# A minibinder against a Pseudonocardia ABM domain

The starting design is a largely helical, 69-residue minibinder that lies against an ABM domain-containing protein from Pseudonocardia.

Target sequence: MTTARKPDHSGKLVIAGPVHIDPRQRRAFVDAHKDLITAARAFRGCLDIAVTPDLVDPARVYLFELWESDERLQAWRAMAPVPVDVPPVVRDEVQLHRISASGSPF

Starting binder sequence: MILSMKELFNEKNIKELKKVAKKYGQEKAFEKLLKKLKKKGKMSIDQLRYIFKYFMPPLYGAFLEIVNK

Folding the sequences together gives this model.
Amino acid sequence: MTTARKPDHSGKLVIAGPVHIDPRQRRAFVDAHKDLITAARAFRGCLDIAVTPDLVDPARVYLFELWESDERLQAWRAMAPVPVDVPPVVRDEVQLHRISASGSPF
Amino acid sequence: MILSMKELFNEKNIKELKKVAKKYGQEKAFEKLLKKLKKKGKMSIDQLRYIFKYFMPPLYGAFLEIVNK
């Protein structure tokens, strides 16, 4: 499998979107990411990471990752503590976004 | 669908997955994951899809081919 891409000056990456879990297993899903999040937040190049239960929809969890570069994300994936106890994901709408700029929204 | 980790990750399938993992610098990460998965014994395909999609993306296609045989 190859992921070759056209050259560009892409910088930071956002991986973001919802997954859906059986509501009875949502707490277990979120909790399974504790070690991962702790390690990621200490890893150079991870600018932010969250696994967050939705306030309104009990089946919904929002995943968010912000990475400095493709290289730092790839380095992270080589060592990340994989949460093998996660409950099944029944719907996954997470996407990767390549951003050209970031800054204050004001 | 529930899958047996011993049956899914037999020697042939591990060899195929390791080949991809070496190409993308993830062989050590894959070996560490494989040990954890074998310890689990049985897992659903939806659990494994999430794991490979987010933590072993270069292997995801090869994983799906193995599962769909």
């Amino acid at each position: 499998m190859t992921t070759a891409r056209k050259p560009d000056h892409s910088g930071k990456l956002v991986i973001a979107g919802p997954v859906h879990i059986d509501p009875r297993q949502r707490r277990a899903f979120v909790d399974a990411h504790k070690d991962l999040i702790t390690a990621a937040r200490a890893f150079r190049g991870c600018l932010d990471i969250a696994v967050t239960p939705d306030l309104v929809d009990p089946a919904r969890v929002y995943l968010f990752e912000l990475w400095e570069s493709d290289e730092r994300l790839q380095a992270w994936r080589a060592m990340a503590p994989v949460p093998v106890d996660v409950p099944p994901v029944v719907r996954d709408e997470v996407q990767l976004h390549r951003i050209s700029a970031s800054g204050s929204p004001f | 669908m529930i899958l047996s980790m011993k049956e899914l990750f037999n020697e042939k399938n591990i060899k195929e997955l390791k080949k991809v993992a070496k190409k993308y610098g993830q062989e050590k990460a894959f070996e560490k994951l494989l040990k954890k998965l074998k310890k689990k014994g049985k897992m659903s395909i939806d659990q494994l899809r999430y794991i490979f999609k987010y933590f072993m993306p270069p292997l995801y296609g090869a994983f799906l081919e193995i599962v769909n045989k």

The binder's helices 2 and 3 meet a target loop rich in valine and proline, running from Met79 to Val89. Helix 3 also reaches the target's helical residues Phe29, His33 and Leu36 and its strand residues Leu63, Asp92 and Val94.

Every structure and outcome here is a computer prediction, and nothing has been measured. Each mutant is made from, and compared with, the best design so far, called the incumbent. Mutations are always in the binder.

## Along the target's loop

What does p.Lys40Trp do in helix 2, where the lysine rests on target Val84 and forms a salt bridge with Asp85? Predicted binding is greatly reduced. Tryptophan finds no lasting contact, and binder Ala29, Leu33 and Lys36 lose contacts too. Lysine probably suits this spot by offering both a carbon chain for the valine and a charge for the aspartate.

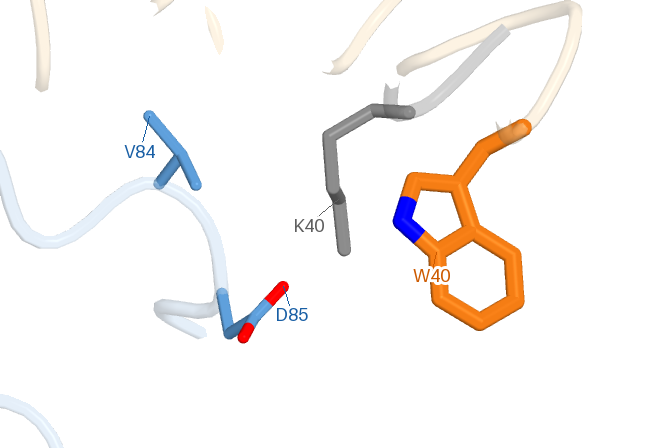
The p.Lys40Trp site near target Val84 and Asp85, with the old side chain gray, the new one orange and target residues blue. Throughout, dashed lines are the polar contacts of just the one model drawn; only those that persist from model to model count as bonds in the text.

In helix 3, Gln47 hydrogen-bonds to the backbone of target Val86 and lies against Pro88, so how does p.Gln47Tyr fare? The mutant is predicted to bind far more weakly. Tyrosine bonds to the backbone of target Pro83 instead and touches Val84 and Val86. Although binder Phe55 gains a contact, Tyr50, Ile51 and Lys53 each lose one, suggesting that the ring shifts how the helix sits.

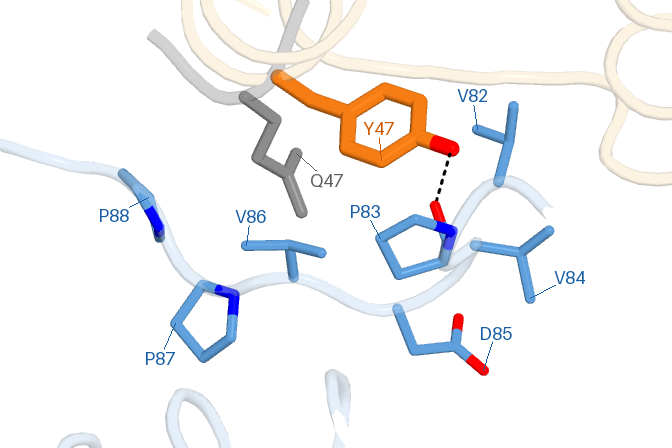
The p.Gln47Tyr site beside target residues Val82 to Pro88.

## The edges of the interface

Tyr24, in helix 1, only grazes target Gln74; what follows from p.Tyr24Glu? This is a much poorer predicted binder. Glutamate holds no target contact, while binder Ala29 loses target Ala78 and binder Tyr50 loses target Leu63. The tyrosine may help support the binder's own fold.

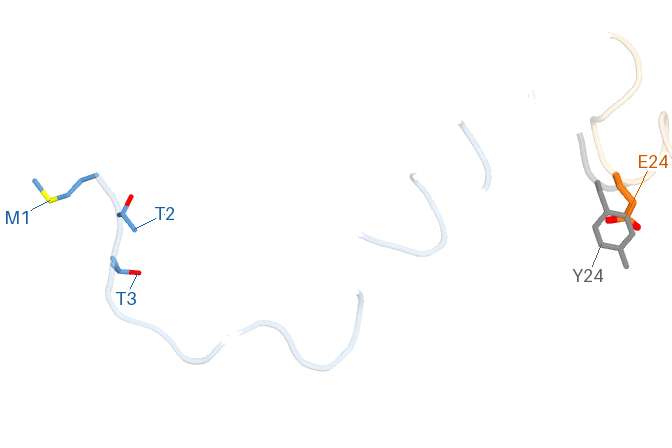
The p.Tyr24Glu site with target Met1, Thr2 and Thr3.

What happens with p.Gly61Gln in helix 4, where the glycine has no consistent contact with the target? Predicted binding falls sharply, and the mutant cannot be placed reliably on the target. Contacts do not explain this, though there may be little room for a side chain.

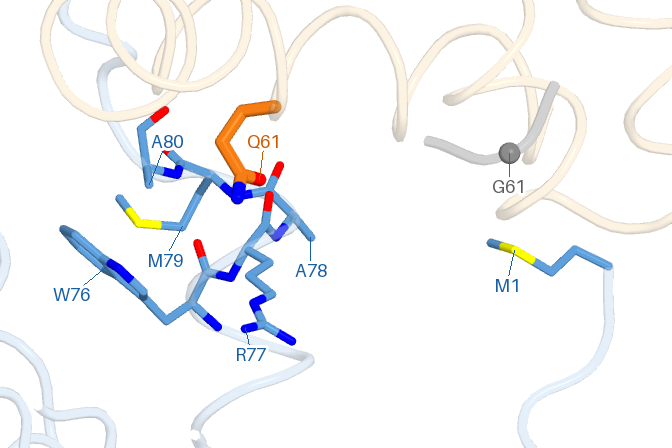
The p.Gly61Gln mutant laid onto the incumbent's pose, near target Met1 and Trp76 to Ala80.

How about p.Gln26Ile, at a helix 2 glutamine that brushes target Arg77 and Ala78? Predicted binding is greatly reduced, with no dependable binding arrangement emerging. A flexible polar side chain may fit this edge better than a branched hydrophobic one.

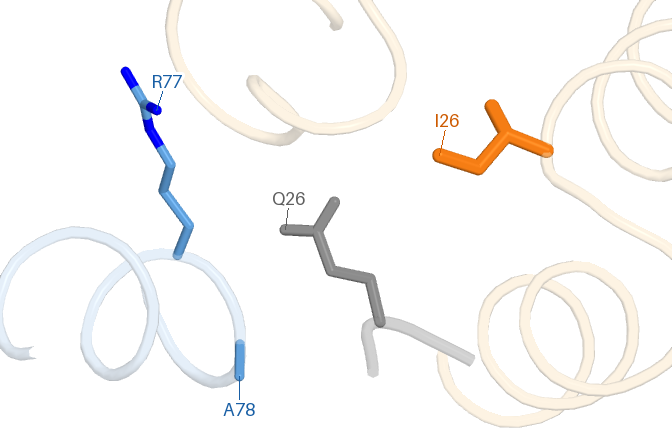
The p.Gln26Ile mutant laid onto the incumbent's pose, beside target Arg77 and Ala78.

Tyr60, in helix 4, makes no persistent target contact; what is the effect of p.Tyr60Ile? The mutant is a far poorer predicted binder, and its position on the target is uncertain. The interface offers no explanation, but the ring might brace the binder internally.

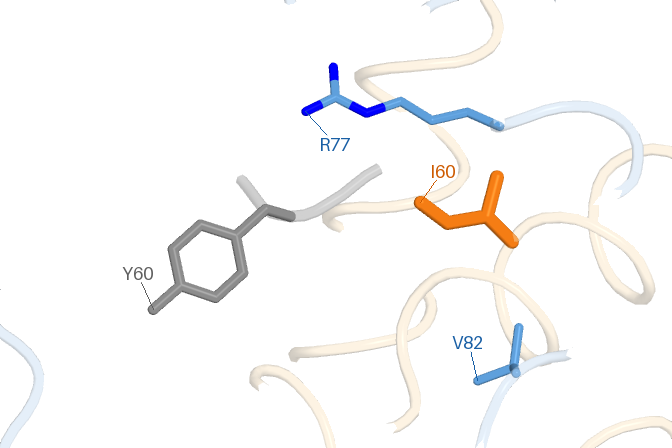
The p.Tyr60Ile mutant laid onto the incumbent's pose, near target Arg77 and Val82.

## Where helices 2 and 3 meet the loop

Lys36, in helix 2, hydrogen-bonds to the backbone of target Val82 and leans on Val84, so what does p.Lys36Arg bring? Predicted binding drops steeply, and no trustworthy complex is found. Positive charge alone seems insufficient: arginine's broad, flat tip may not fit where lysine's small amino group does.

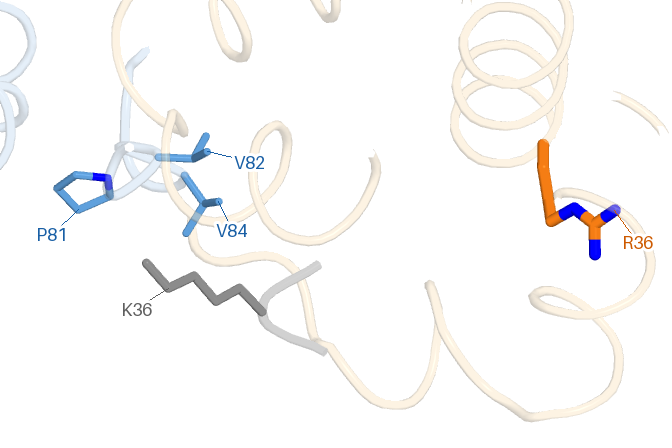
The p.Lys36Arg mutant laid onto the incumbent's pose, beside target Pro81, Val82 and Val84.

What comes of p.Phe55Val in helix 3, whose phenylalanine nestles against target Leu36, Val82 and Pro83? The mutant is predicted to bind much more weakly and has no well-defined placement. Valine is hydrophobic but probably too short to span these three residues.

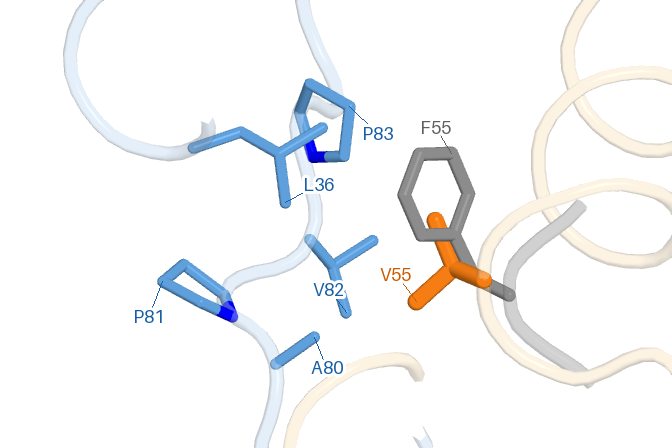
The p.Phe55Val site with target Leu36 and Ala80 to Pro83.

How does p.Lys36Val compare, replacing the lysine that bonds to target Val82 and touches Val84? Predicted binding is again greatly reduced. Valine keeps the Val84 contact but cannot form the hydrogen bond. Binder Lys40 gains a bond to the Val84 backbone, yet Ala29, Leu33 and Tyr50 lose contacts. Taken with arginine, this suggests that the site needs lysine's particular reach and tip.

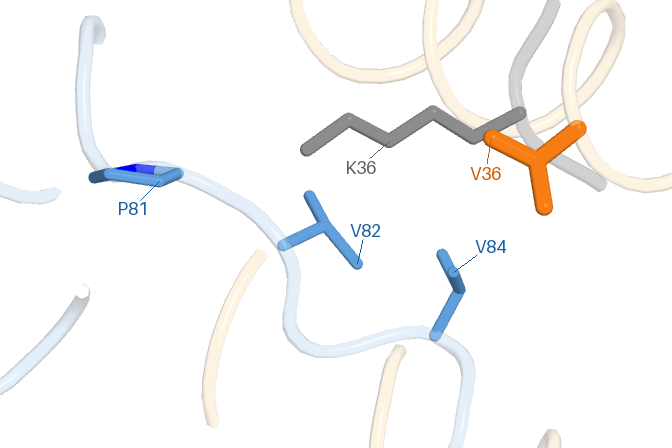
The p.Lys36Val site beside target Pro81, Val82 and Val84.

Ala29, in helix 2, sits against target Ala78; what does p.Ala29Val change? Predicted binding is improved, and this mutant becomes the incumbent. Valine touches both Ala78 and Met79 of the target. Binder Gln26 now rests on target Arg77, though binder Ile51 loses target Val82. The two added methyl groups probably fill spare space where the loop begins.

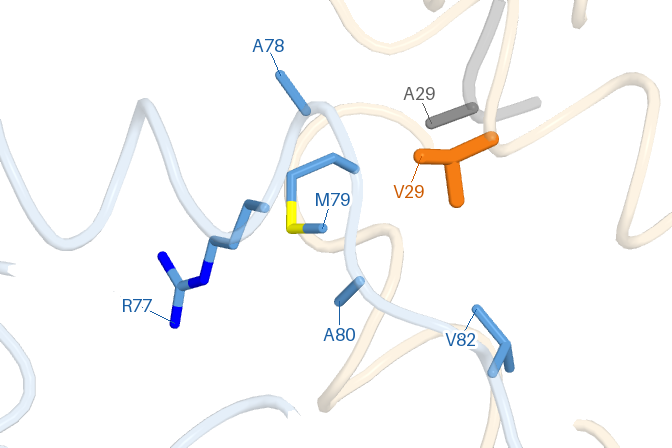
The p.Ala29Val site with target Arg77 to Ala80 and Val82.

With Val29 in place, what does p.Gln47Leu do to the glutamine that bonds to target Val86 and lies on Pro88? It gives a much poorer predicted binder. Leucine touches only target Val84, and binder Lys40 and Ile51 rearrange their loop contacts. Tyrosine and leucine both give up the bond to the Val86 backbone, which is therefore likely to be an anchor.

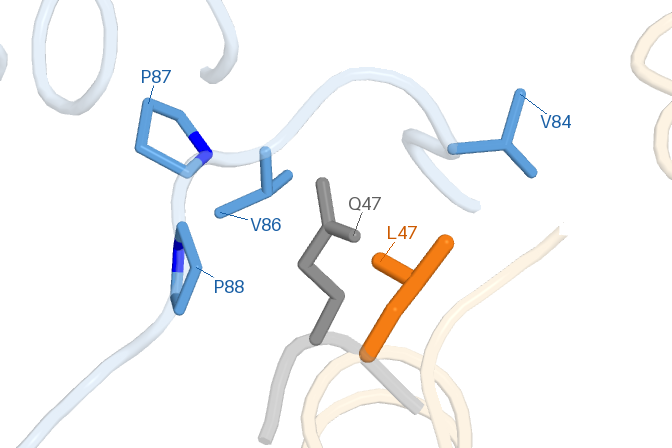
The p.Gln47Leu site beside target Val84, Val86, Pro87 and Pro88.

What about p.Phe55Lys, at the ring that contacts target Leu36, Val82 and Pro83? Predicted binding is severely reduced, and the mutant finds no convincing position. Lysine has length, but it lacks a flat face and would presumably bring a charge into a nonpolar patch.

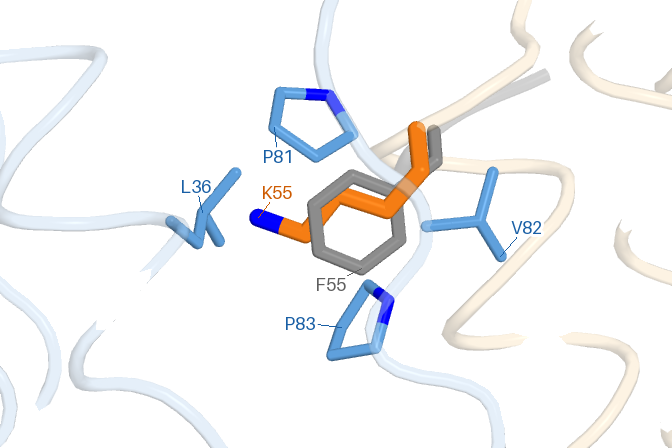
The p.Phe55Lys site with target Leu36, Pro81, Val82 and Pro83.

## The strand face and the flanks of the loop

Tyr54, in helix 3, lies on target Leu63, Asp92 and Val94 and hydrogen-bonds to Asp92; how does p.Tyr54Trp perform? Predicted binding is essentially unchanged, so the incumbent stays. Tryptophan keeps Val94 and the bond to Asp92, while trading target Leu63 for Ile15. The larger ring appears to be accommodated without net gain.

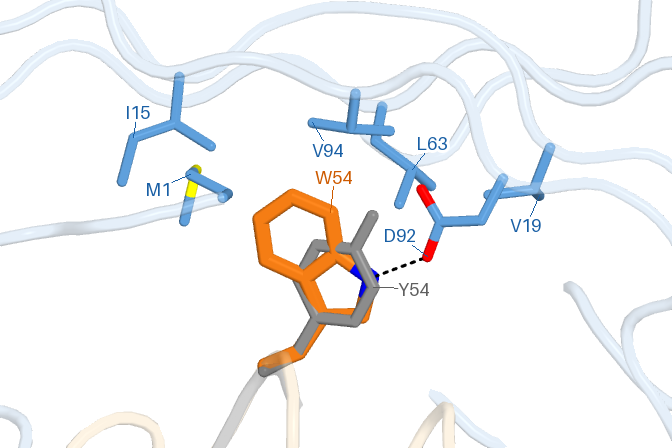
The p.Tyr54Trp site with target Met1, Ile15, Val19, Leu63, Asp92 and Val94.

And p.Tyr54Phe, which removes the hydroxyl from that same tyrosine on target Leu63, Asp92 and Val94? The mutant is predicted to bind more tightly and takes over as incumbent, carrying Val29 with it. Phenylalanine keeps all three contacts without the hydrogen bond. In this largely hydrophobic patch, the bond may not repay the cost of stripping water from a polar group.

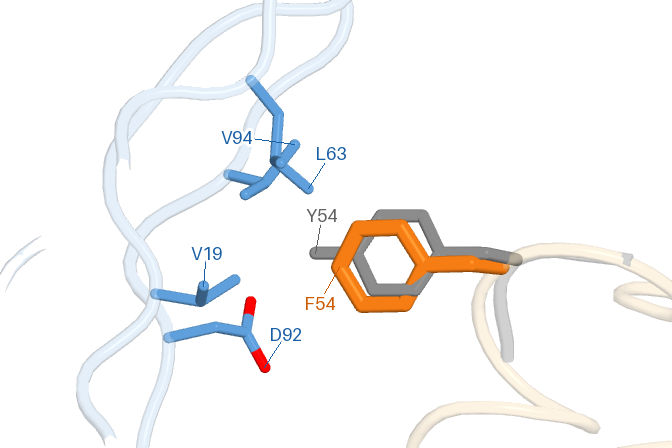
The p.Tyr54Phe site with target Val19, Leu63, Asp92 and Val94.

What does p.Phe55Tyr do next door, adding a hydroxyl to the ring on target Leu36, Val82 and Pro83? Predicted binding stays about level, and the mutation is not kept. Tyrosine preserves all three contacts, although binder Lys40 slips off target Val84. Set beside valine and lysine, this points to an aromatic ring as the requirement.

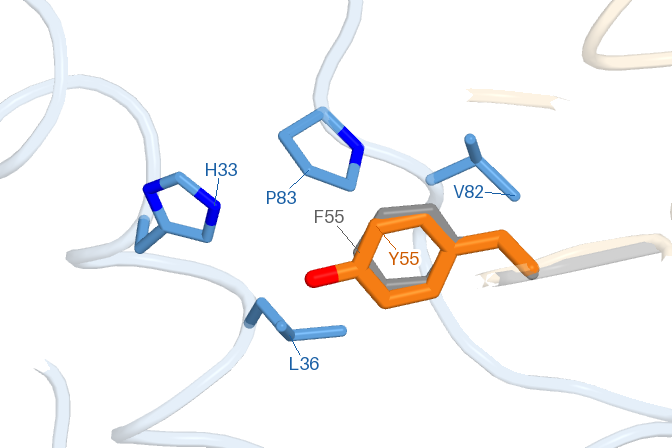
The p.Phe55Tyr site with target His33, Leu36, Val82 and Pro83.

Met43, in a short strand ahead of helix 3, just skims target Val84; what results from p.Met43Val? Predicted binding is reduced. Valine makes no regular target contact, and binder Leu33 and Gln47 each lose a loop contact as Ile51 moves from target Val84 to Val82. Methionine may help position its neighbours.

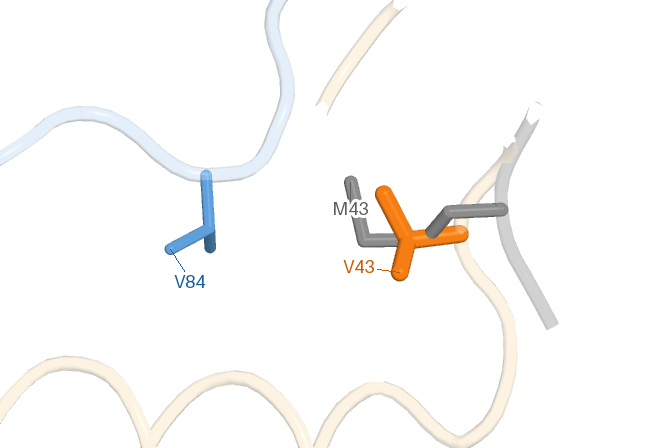
The p.Met43Val site near target Val84.

How does p.Leu33Ile affect the helix 2 leucine resting on target Val82? The mutant is a poorer predicted binder. Isoleucine still touches Val82, but binder Lys36 loses its backbone hydrogen bond, and Lys40 and Gln47 lose contacts with target Val84 and Pro87, respectively. Branching closer to the main chain probably nudges the helix against the loop.

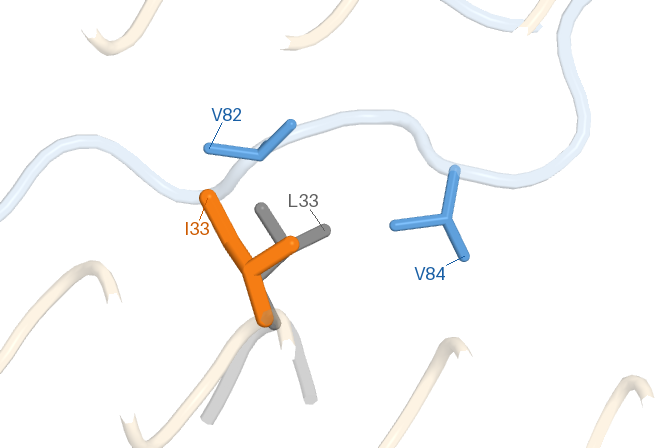
The p.Leu33Ile site beside target Val82 and Val84.

What happens with p.Phe54Ile, where the ring covers target Leu63, Asp92 and Val94? Predicted binding is about the same, and the incumbent remains. Isoleucine touches only Val94, but binder Tyr50 picks up target Leu63, Lys53 settles against target Asp92, and Asp46 forms a main-chain hydrogen bond with target Val89. These gains may offset the missing ring.

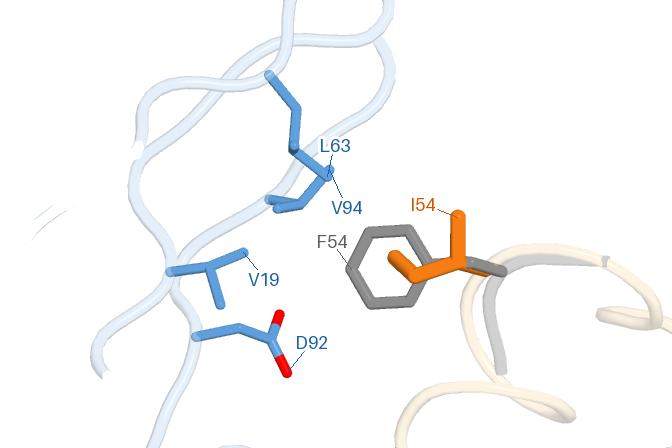
The p.Phe54Ile site with target Val19, Leu63, Asp92 and Val94.

## What the target asks of a binder

The best design carries p.Ala29Val and p.Tyr54Phe. It is predicted to bind far more tightly than the starting design, with a confidently modelled interface.

Final binder sequence: MILSMKELFNEKNIKELKKVAKKYGQEKVFEKLLKKLKKKGKMSIDQLRYIFKFFMPPLYGAFLEIVNK

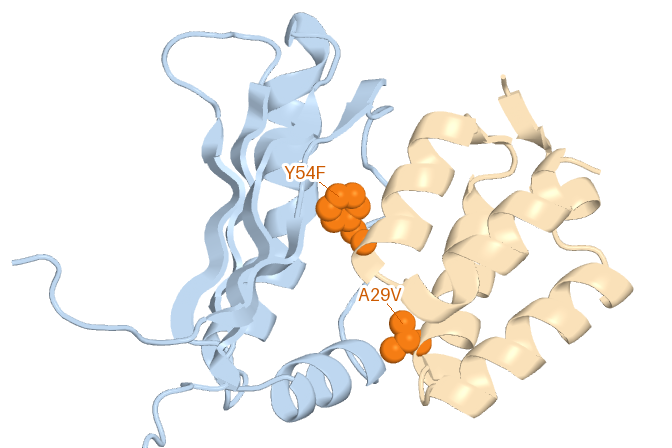
The whole final complex, with the target pale blue, the binder pale orange and the side chains that differ from the start as orange spheres.

Along the target's loop, the predictions favor hydrophobic packing held by precisely placed polar groups. Binder Lys36 and Gln47 bond to the backbone of target Val82 and Val86, while binder Lys40 pairs with target Asp85. Around them, the preferred binder residues are valine at 29, leucine at 33 and an aromatic ring at 55.

On the strand face, the predictions favor a nonpolar side chain at binder position 54, with phenylalanine and isoleucine about equal and no hydrogen bond needed. Binder Leu37, Asp46, Tyr50, Ile51, Lys53 and Pro57 also contact the target, but their preferences are untested.

The changes to avoid, by these predictions, are hydrophobic replacements for the polar anchors, arginine at 36, and a small or charged residue at 55. Binder Tyr24, Gln26, Met43, Tyr60 and Gly61 call for caution too: each has little or no target contact when mutated, yet the one substitution tried at each reduces predicted binding.